The target was 6-carboxy-5,6,7,8-tetrahydropterin synthase from Bacillota.

Target sequence: MVAQNPLRYRALPVSVVKQFTFDAAHRLEAYEGKCAQLHGHTYRLEVEIKGHPDPRGLVIDFNEIKALVERVVLERFDHRYLNDEVPFNTTAENLVVFLYEELAKALRQTPQATDVNLERVRLWETPTSYAEVQREDIIRRETE

Starting minibinder sequence: RNYEDYGDDYVPIPAIIEQSEDNTKRTVDIGGKIYDLDELTDAELVRKIFAYLDSAGLSGNFYVPITIRIVR

A model of the two together, with the target as the first chain:
Amino acid sequence: MVAQNPLRYRALPVSVVKQFTFDAAHRLEAYEGKCAQLHGHTYRLEVEIKGHPDPRGLVIDFNEIKALVERVVLERFDHRYLNDEVPFNTTAENLVVFLYEELAKALRQTPQATDVNLERVRLWETPTSYAEVQREDIIRRETE
Amino acid sequence: RNYEDYGDDYVPIPAIIEQSEDNTKRTVDIGGKIYDLDELTDAELVRKIFAYLDSAGLSGNFYVPITIRIVR
């Protein structure tokens, strides 16, 4: 009888990454000139989740990441005027911190995500410009 | 963020604001559709802009170059 291959190869921590886009518009507060005028972006959102592969060999199903981001981010922000959706100035720096916190909260409430963490969130405001938050920086803030 | 980022990857959309001589009416033309600017919130204006971009098959970074024209 031929033994079947194991579903999991190694139990080392692995990151899985998925990217998303959404279109949104905003005005920057306490800014002058053209950036205070209405403008918009196709933002690119990158989500990195890190953990140990489960008995199936998965850190988390990519479709679970998709469902998480769709519910938490895209339903709120896609095709929206961001100034009405959040109570702070909509800089890439402020947005990416907010997105990290909301995604981390939702991930902790996801039953299928038992041994994983939100490792990093990156938000491109343009194809060449992004802001980024890492789990290490969030943990440091919580212990200070 | 600023206009210099706009120039590399942006798709400008034309927005022409017409204002009556007595300042009682303002309209905006977005992609050939005319809207009463005084009756739109920023959120509603944004929805009209994205409807235009979707119908034109456009995406990416954009800005609204508004030129005010007084009509008699």
């Amino acid at each position: 009888m031929v033994a079947q291959n194991p579903l999991r190869y190694r139990a080392l921590p692995v990151s899985v990454v998925k990217q998303f886009t959404f279109d949104a518009a905003h005005r920057l507060e306490a800014y002058e000139g053209k950036c205070a005028q209405l403008h918009g972006h196709t933002y690119r959102l990158e989500v990195e989740i890190k953990g140990h592969p489960d008995p199936r060999g998965l850190v988390i199903d990519f479709n679970e990441i998709k469902a998480l981001v769709e519910r938490v981010v895209l339903e709120r922000f896609d095709h929206r005027y961001l100034n009405d959706e959040v109570p702070f100035n909509t800089t890439a720096e402020n947005l990416v911190v907010f997105l990290y916190e909301e995604l981390a909260k939702a991930l902790r409430q996801t039953p299928q995500a038992t041994d994983v963490n939100l490792e990093r969130v990156r938000l491109w405001e343009t194809p060449t410009s992004y802001a980024e938050v890492q789990r290490e920086d969030i943990i440091r803030r919580e212990t200070e | 963020r600023n206009y210099e980022d706009y120039g590399d990857d942006y798709v400008p959309i034309p927005a022409i604001i017409e204002q009556s001589e007595d300042n009682t009416k303002r309209t905006v033309d977005i992609g050939g559709k005319i809207y009463d600017l005084d009756e739109l919130t920023d959120a509603e204006l944004v929805r009209k802009i994205f409807a235009y971009l979707d119908s034109a098959g456009l995406s990416g970074n954009f800005y609204v170059p508004i030129t005010i024209r007084i009509v008699r």

All structures and changes in binding described here came from computer prediction, and none was measured at the bench.

Y3E and F62N in the binder produced looser predicted binding than the parent, meaning the best design so far, here the starting one. Binder Phe62, in a loop, had rested against target His39 and Gly40 and shared a backbone hydrogen bond with Gly40. Asn62 instead met target Pro127 in a shifted pose. Glu3, in an early loop, added a hydrogen bond to the backbone of target Lys34, but this probably could not make up for the displaced Phe62 loop.

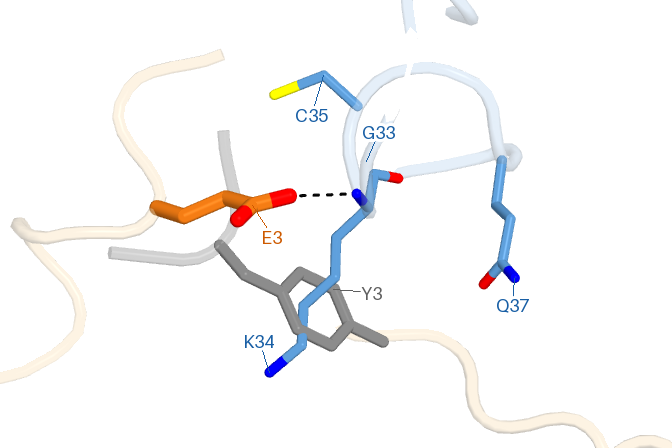
Y3E beside target Lys34 and Gln37, with the old side chain in gray, the new one in orange and target residues in blue. Each close-up shows one of several predicted models, with close polar atoms joined by dashes; the text follows the consensus of the predictions, so the two can differ.

By the model's reckoning, the Y3F and G60D mutant was a weaker binder than the parent. Phe3 reached target His39 as well as Lys34. However, Asp60 lost the backbone hydrogen bonds that loop residue Gly60 had made to target Thr42, and the binder moved. An acidic side chain may have been unwelcome so near target Asp23.

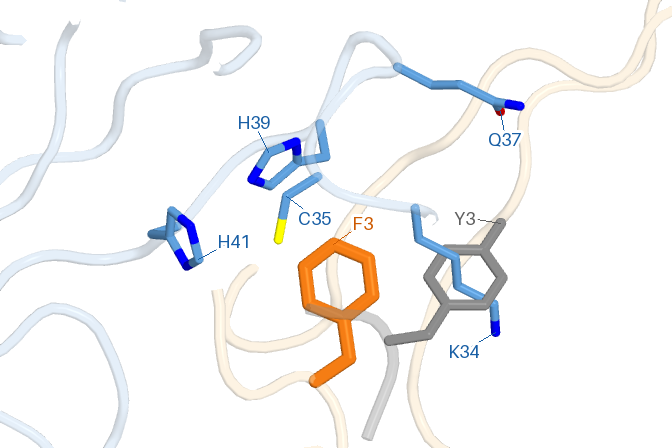
Y3F near target Lys34, Gln37 and His39.

With Y3R and F50K, the binder's predicted hold on the target loosened. Phe50, on the binder's first helix, had covered target Asp23, Ala24, Ala25 and His79. Lys50 traded that broad contact for a salt bridge to Asp23, while Arg3 found no lasting partner. The pose changed, suggesting that a charge pair was a poor substitute for nonpolar packing.

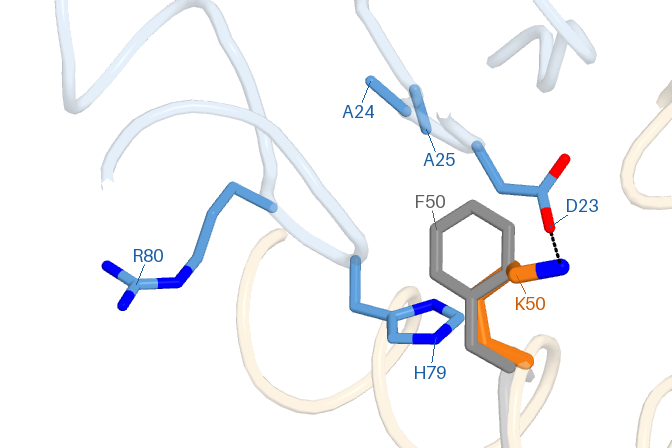
F50K with target Asp23, Ala24, Ala25 and His79.

What I49V and G60F produced was weaker predicted binding. The model could not place this mutant reliably, so its contacts could not be read. Binder Ile49, on the first helix, had only grazed target Leu38, whereas Gly60 had lain backbone to backbone with the target, where a bulky ring may have been hard to fit.

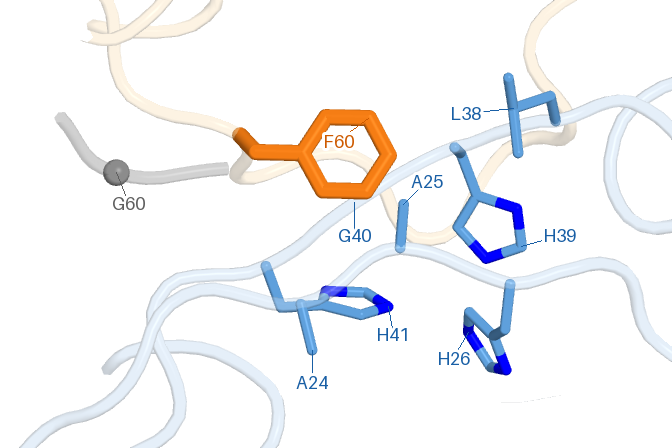
G60F laid onto the parent's pose, near target Ala25, Gly40 and His41.

D9N and L40I, compared with the parent, gave looser binding in the prediction. Neither of these binder loop positions touched the target consistently, before or after. The pose nevertheless shifted, and binder Asn61 and Phe62 lost contacts. The replaced residues' own contacts did not explain why.

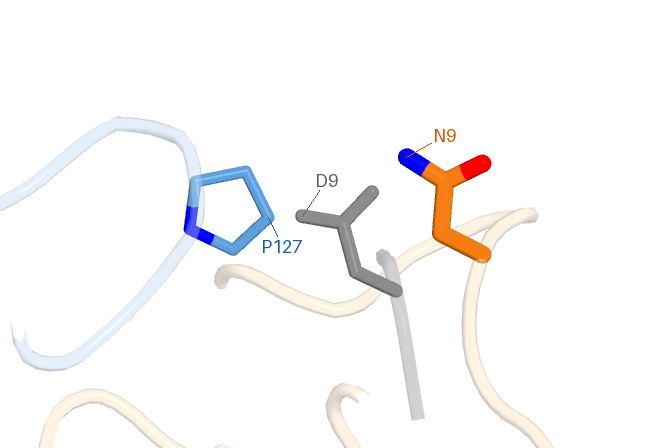
D9N with target Pro127.

The model judged the N2E and F62L mutant a weaker binder than the parent. No dependable pose emerged. Binder Asn2 had merely brushed target Tyr31 and Cys35, so Phe62 seemed the greater loss. Leucine is hydrophobic too, but lacks the flat ring that had lain against target His39 and Gly40.

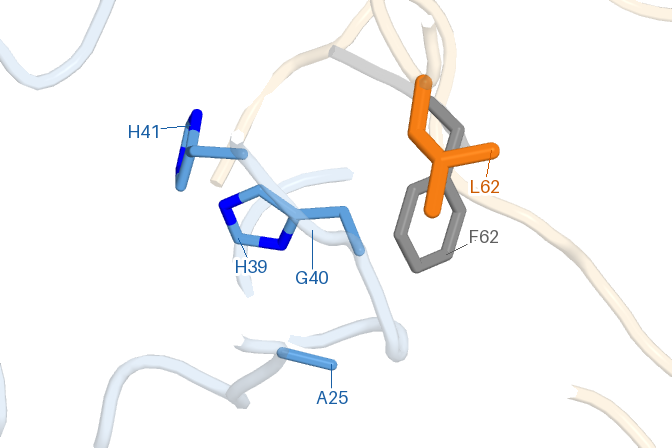
F62L laid onto the parent's pose, beside target His39, Gly40 and His41.

With N2F and F62M, the computed hold slackened. Phe2 hardly reached target Tyr31. Met62 made its backbone hydrogen bonds with target Thr42 instead of Gly40, while binder Gly60 left Thr42 for Asp23. The loop had apparently slid along the target's strand, perhaps because a flexible side chain could not anchor it as the ring had.

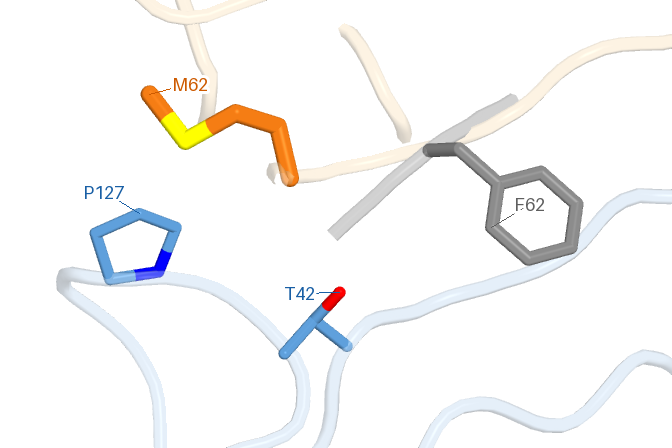
F62M near target Thr42 and Pro127, with the old binder laid onto the new pose.

N61F and F62N led to weaker predicted binding. Binder Asn61 had hydrogen bonded to target His41 and leaned on Thr126. Phe61 lay against target Gly40 and His41 without that bond, and Asn62 only skimmed Thr42. Moving the ring one place earlier seemingly did not reproduce the original fit.

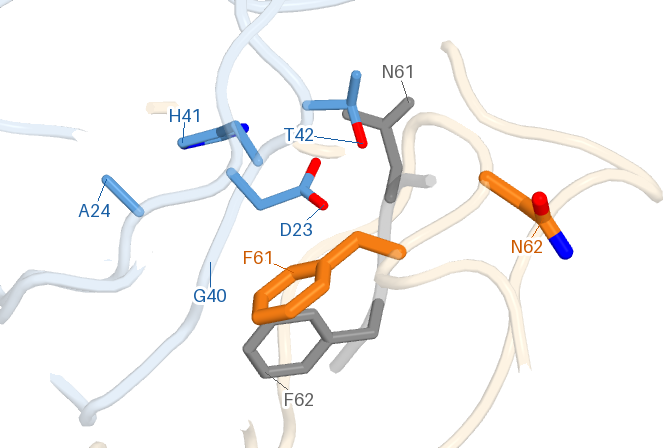
N61F and F62N near target Gly40, His41 and Thr42, with the old binder laid onto the new pose.

N61S and F62D produced looser modelled binding than the parent. The mutant had no trustworthy pose. Serine shortened the polar side chain that had reached target His41, and aspartate put a charge where a nonpolar ring had sat. Either could have unsettled the loop.

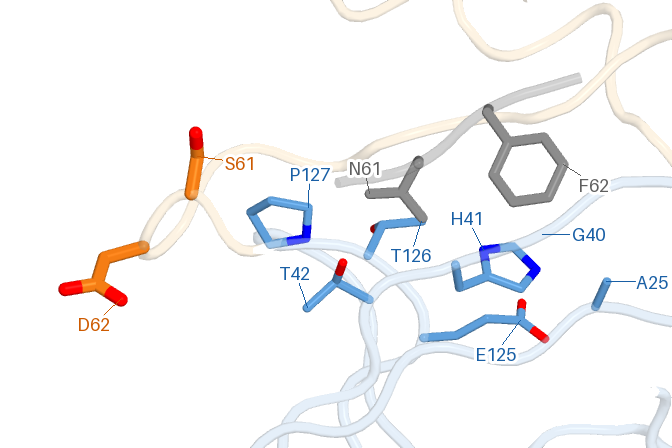
N61S and F62D laid onto the parent's pose, near target Gly40, His41 and Thr126.

By the model's reckoning, the L45I and F50M mutant was a stronger binder, and it became the parent. On the first helix, Ile45 touched target Leu38 less than leucine had, and Met50 kept target Asp23, Ala24 and His79 but not Ala25. The gains lay elsewhere: binder Asp54 settled against target His79, despite approaching the like-charged Asp23, and Gly60 paired its backbone with target His41. This reseating may have outweighed Asn61 losing its hydrogen bond to His41, but neither replacement could be credited alone.

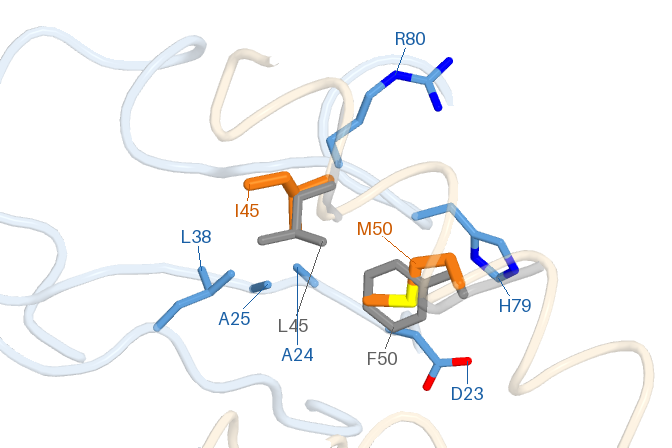
F50M and L45I with target Asp23, Ala24, Leu38 and His79.

With I45L and S59N, the predicted hold tightened, and this mutant became the parent in turn. The restored Leu45 again nestled against target Leu38, while loop residue Asn59 lay lightly by target Asp23 and Thr42. Binder Phe62 also gained contact with target Leu38, and Ile66 with Gln37. A fuller hydrophobic cluster around Leu38 was a plausible cause, though the two replacements were not separated.

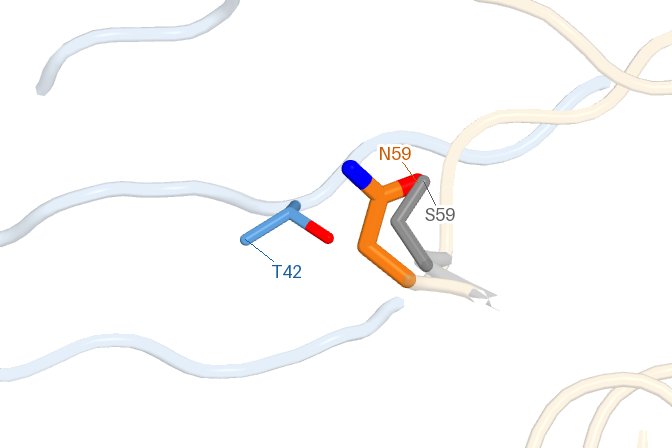
S59N beside target Thr42.

What D22E and M50F produced was essentially unaltered predicted binding, so the parent was kept. Binder position 22, in a loop, stayed clear of the target. Phe50 regained target Ala25 with no evident benefit, suggesting that either large hydrophobic side chain suited this patch.

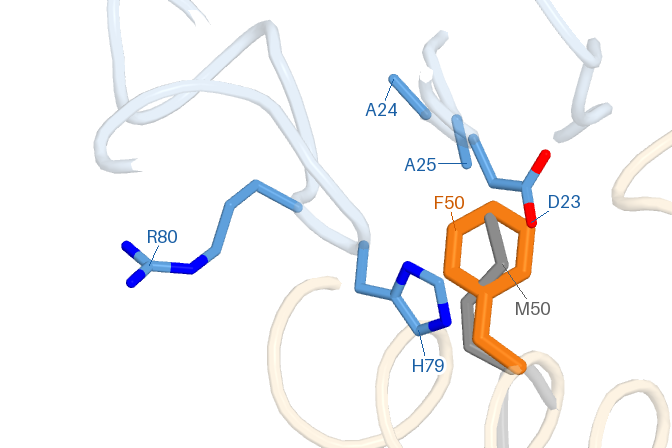
M50F with target Asp23, Ala24, Ala25 and His79.

M50F and G60K gave computed binding about equal to the parent's, and were not carried forward. Phe50 again reached target Ala25. Lys60 gave up glycine's backbone bonds to target Asp23, His41 and Thr42, but lay against Asp23. A flexible, positive side chain near that acid may have compensated, so glycine was not indispensable.

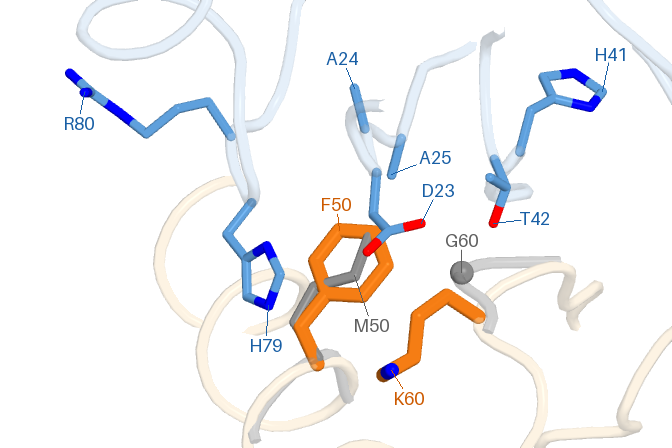
M50F and G60K near target Asp23, Ala25, Thr42 and His79.

The model rated the N61Q and Y63F mutant a far weaker binder than the parent. Binder Asn61 had rested on target His41 and hydrogen bonded to the backbone of Thr42. The longer Gln61 did neither, and Gly60 lost its pairing with His41. Neighbouring Phe63 sat closer on target His39 than tyrosine had, but the loop probably depended more on asparagine's exact reach.

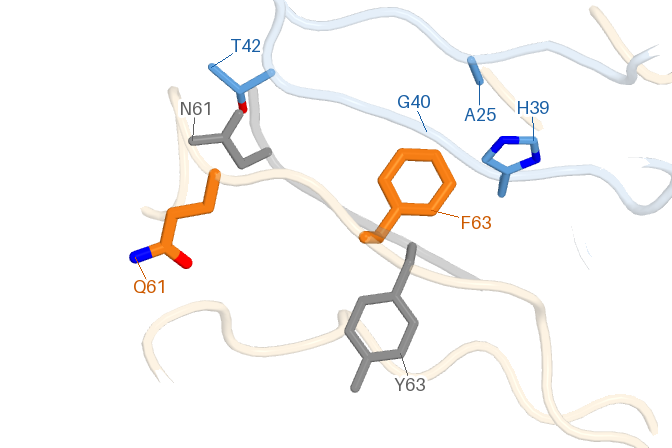
N61Q and Y63F near target His39, Gly40 and Thr42, with the old binder laid onto the new pose.

With N61T and Y63K, the predicted hold loosened sharply. No reliable pose was found. Binder Tyr63 had only grazed target Leu38 and His39, which cast suspicion on the shorter, branched Thr61, although the new charge at 63 could also have mattered.

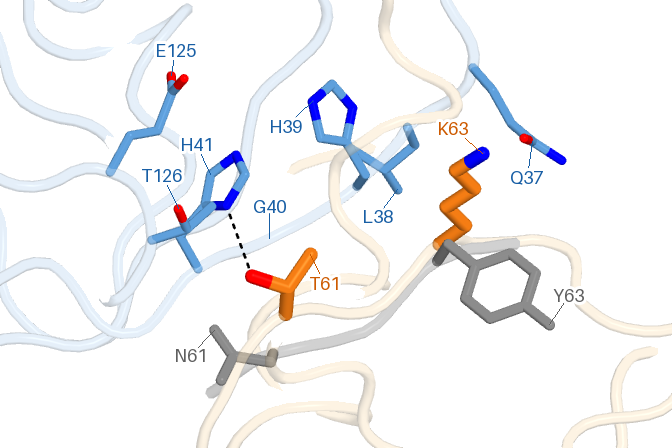
N61T and Y63K near target Leu38, His39 and His41.

D54Y and I66L resulted in weaker modelled binding. Tyr54, on the first helix, removed a negative charge near target Asp23, but also lost aspartate's hydrogen bond and close fit to target His79. Leu66, on a binder strand, drew back from target Gln37. These losses apparently outweighed new contacts from binder Val46 and Arg47 to target Arg80.

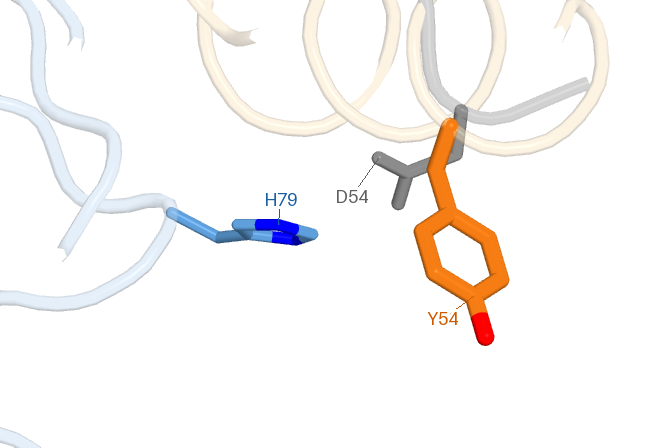
D54Y beside target His79.

Y10W and I66Y, set against the parent, produced much looser predicted binding. Loop residue Tyr10 had hydrogen bonded to target His41. Trp10 touched both His39 and His41 but made no such bond, and binder Asn61 lost its contact with His41. Tyr66 scarcely met target Gln37. The larger rings may have disturbed a closely fitted arrangement.

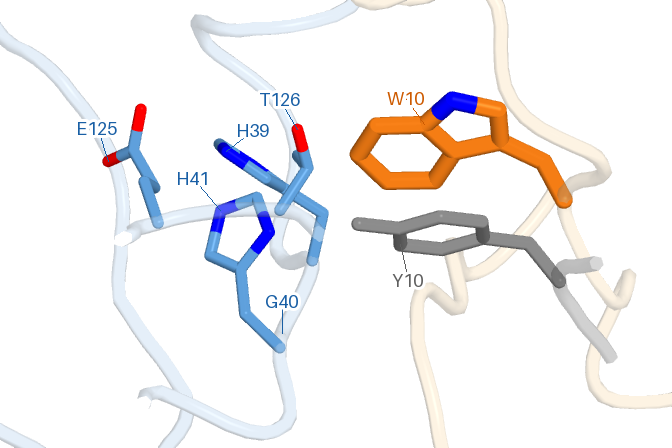
Y10W near target His39, Gly40 and His41.

The best design overall was the I45L and S59N mutant, which differed from the start only by F50M and S59N. Its predicted binding was far better than the starting design's, and its interface was modelled with confidence.

Final sequence: RNYEDYGDDYVPIPAIIEQSEDNTKRTVDIGGKIYDLDELTDAELVRKIMAYLDSAGLNGNFYVPITIRIVR

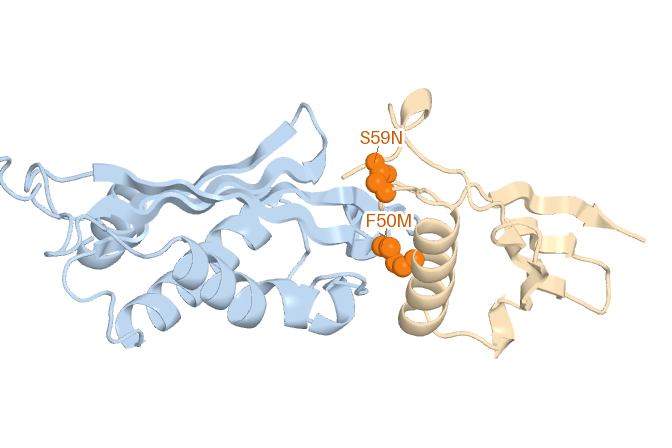
The whole final complex, with the target in pale blue, the binder in pale orange and side chains that differ from the start as orange spheres.

Since replacements always came in pairs, preferences at single positions were inferences. The predictions favored a binder whose residues 60 to 64 ran along target Leu38 to Thr42, making backbone hydrogen bonds, with a short amide at Asn61 and an aromatic ring at Phe62. Every mutant that altered either residue fared worse. Position 60 accepted glycine or lysine, while mutants with aspartate or phenylalanine there lost ground.

On the first helix, the predictions favored Leu45 and Val46 against target Leu38, methionine or phenylalanine rather than lysine at 50, and Asp54 bonded to target His79. Binder Tyr10 supplied a hydrogen bond to target His41, and Ile66 a nonpolar contact with Gln37. The salt bridges from binder Asp42 to target Arg27 and from Arg1 to target Glu93 were present in both the starting and final designs, but went untested. The changes to avoid, by these predictions, were charges in place of hydrophobic anchors, larger rings in place of hydrogen-bonding side chains, and anything that pulled the loop around Phe62 off the target's strand.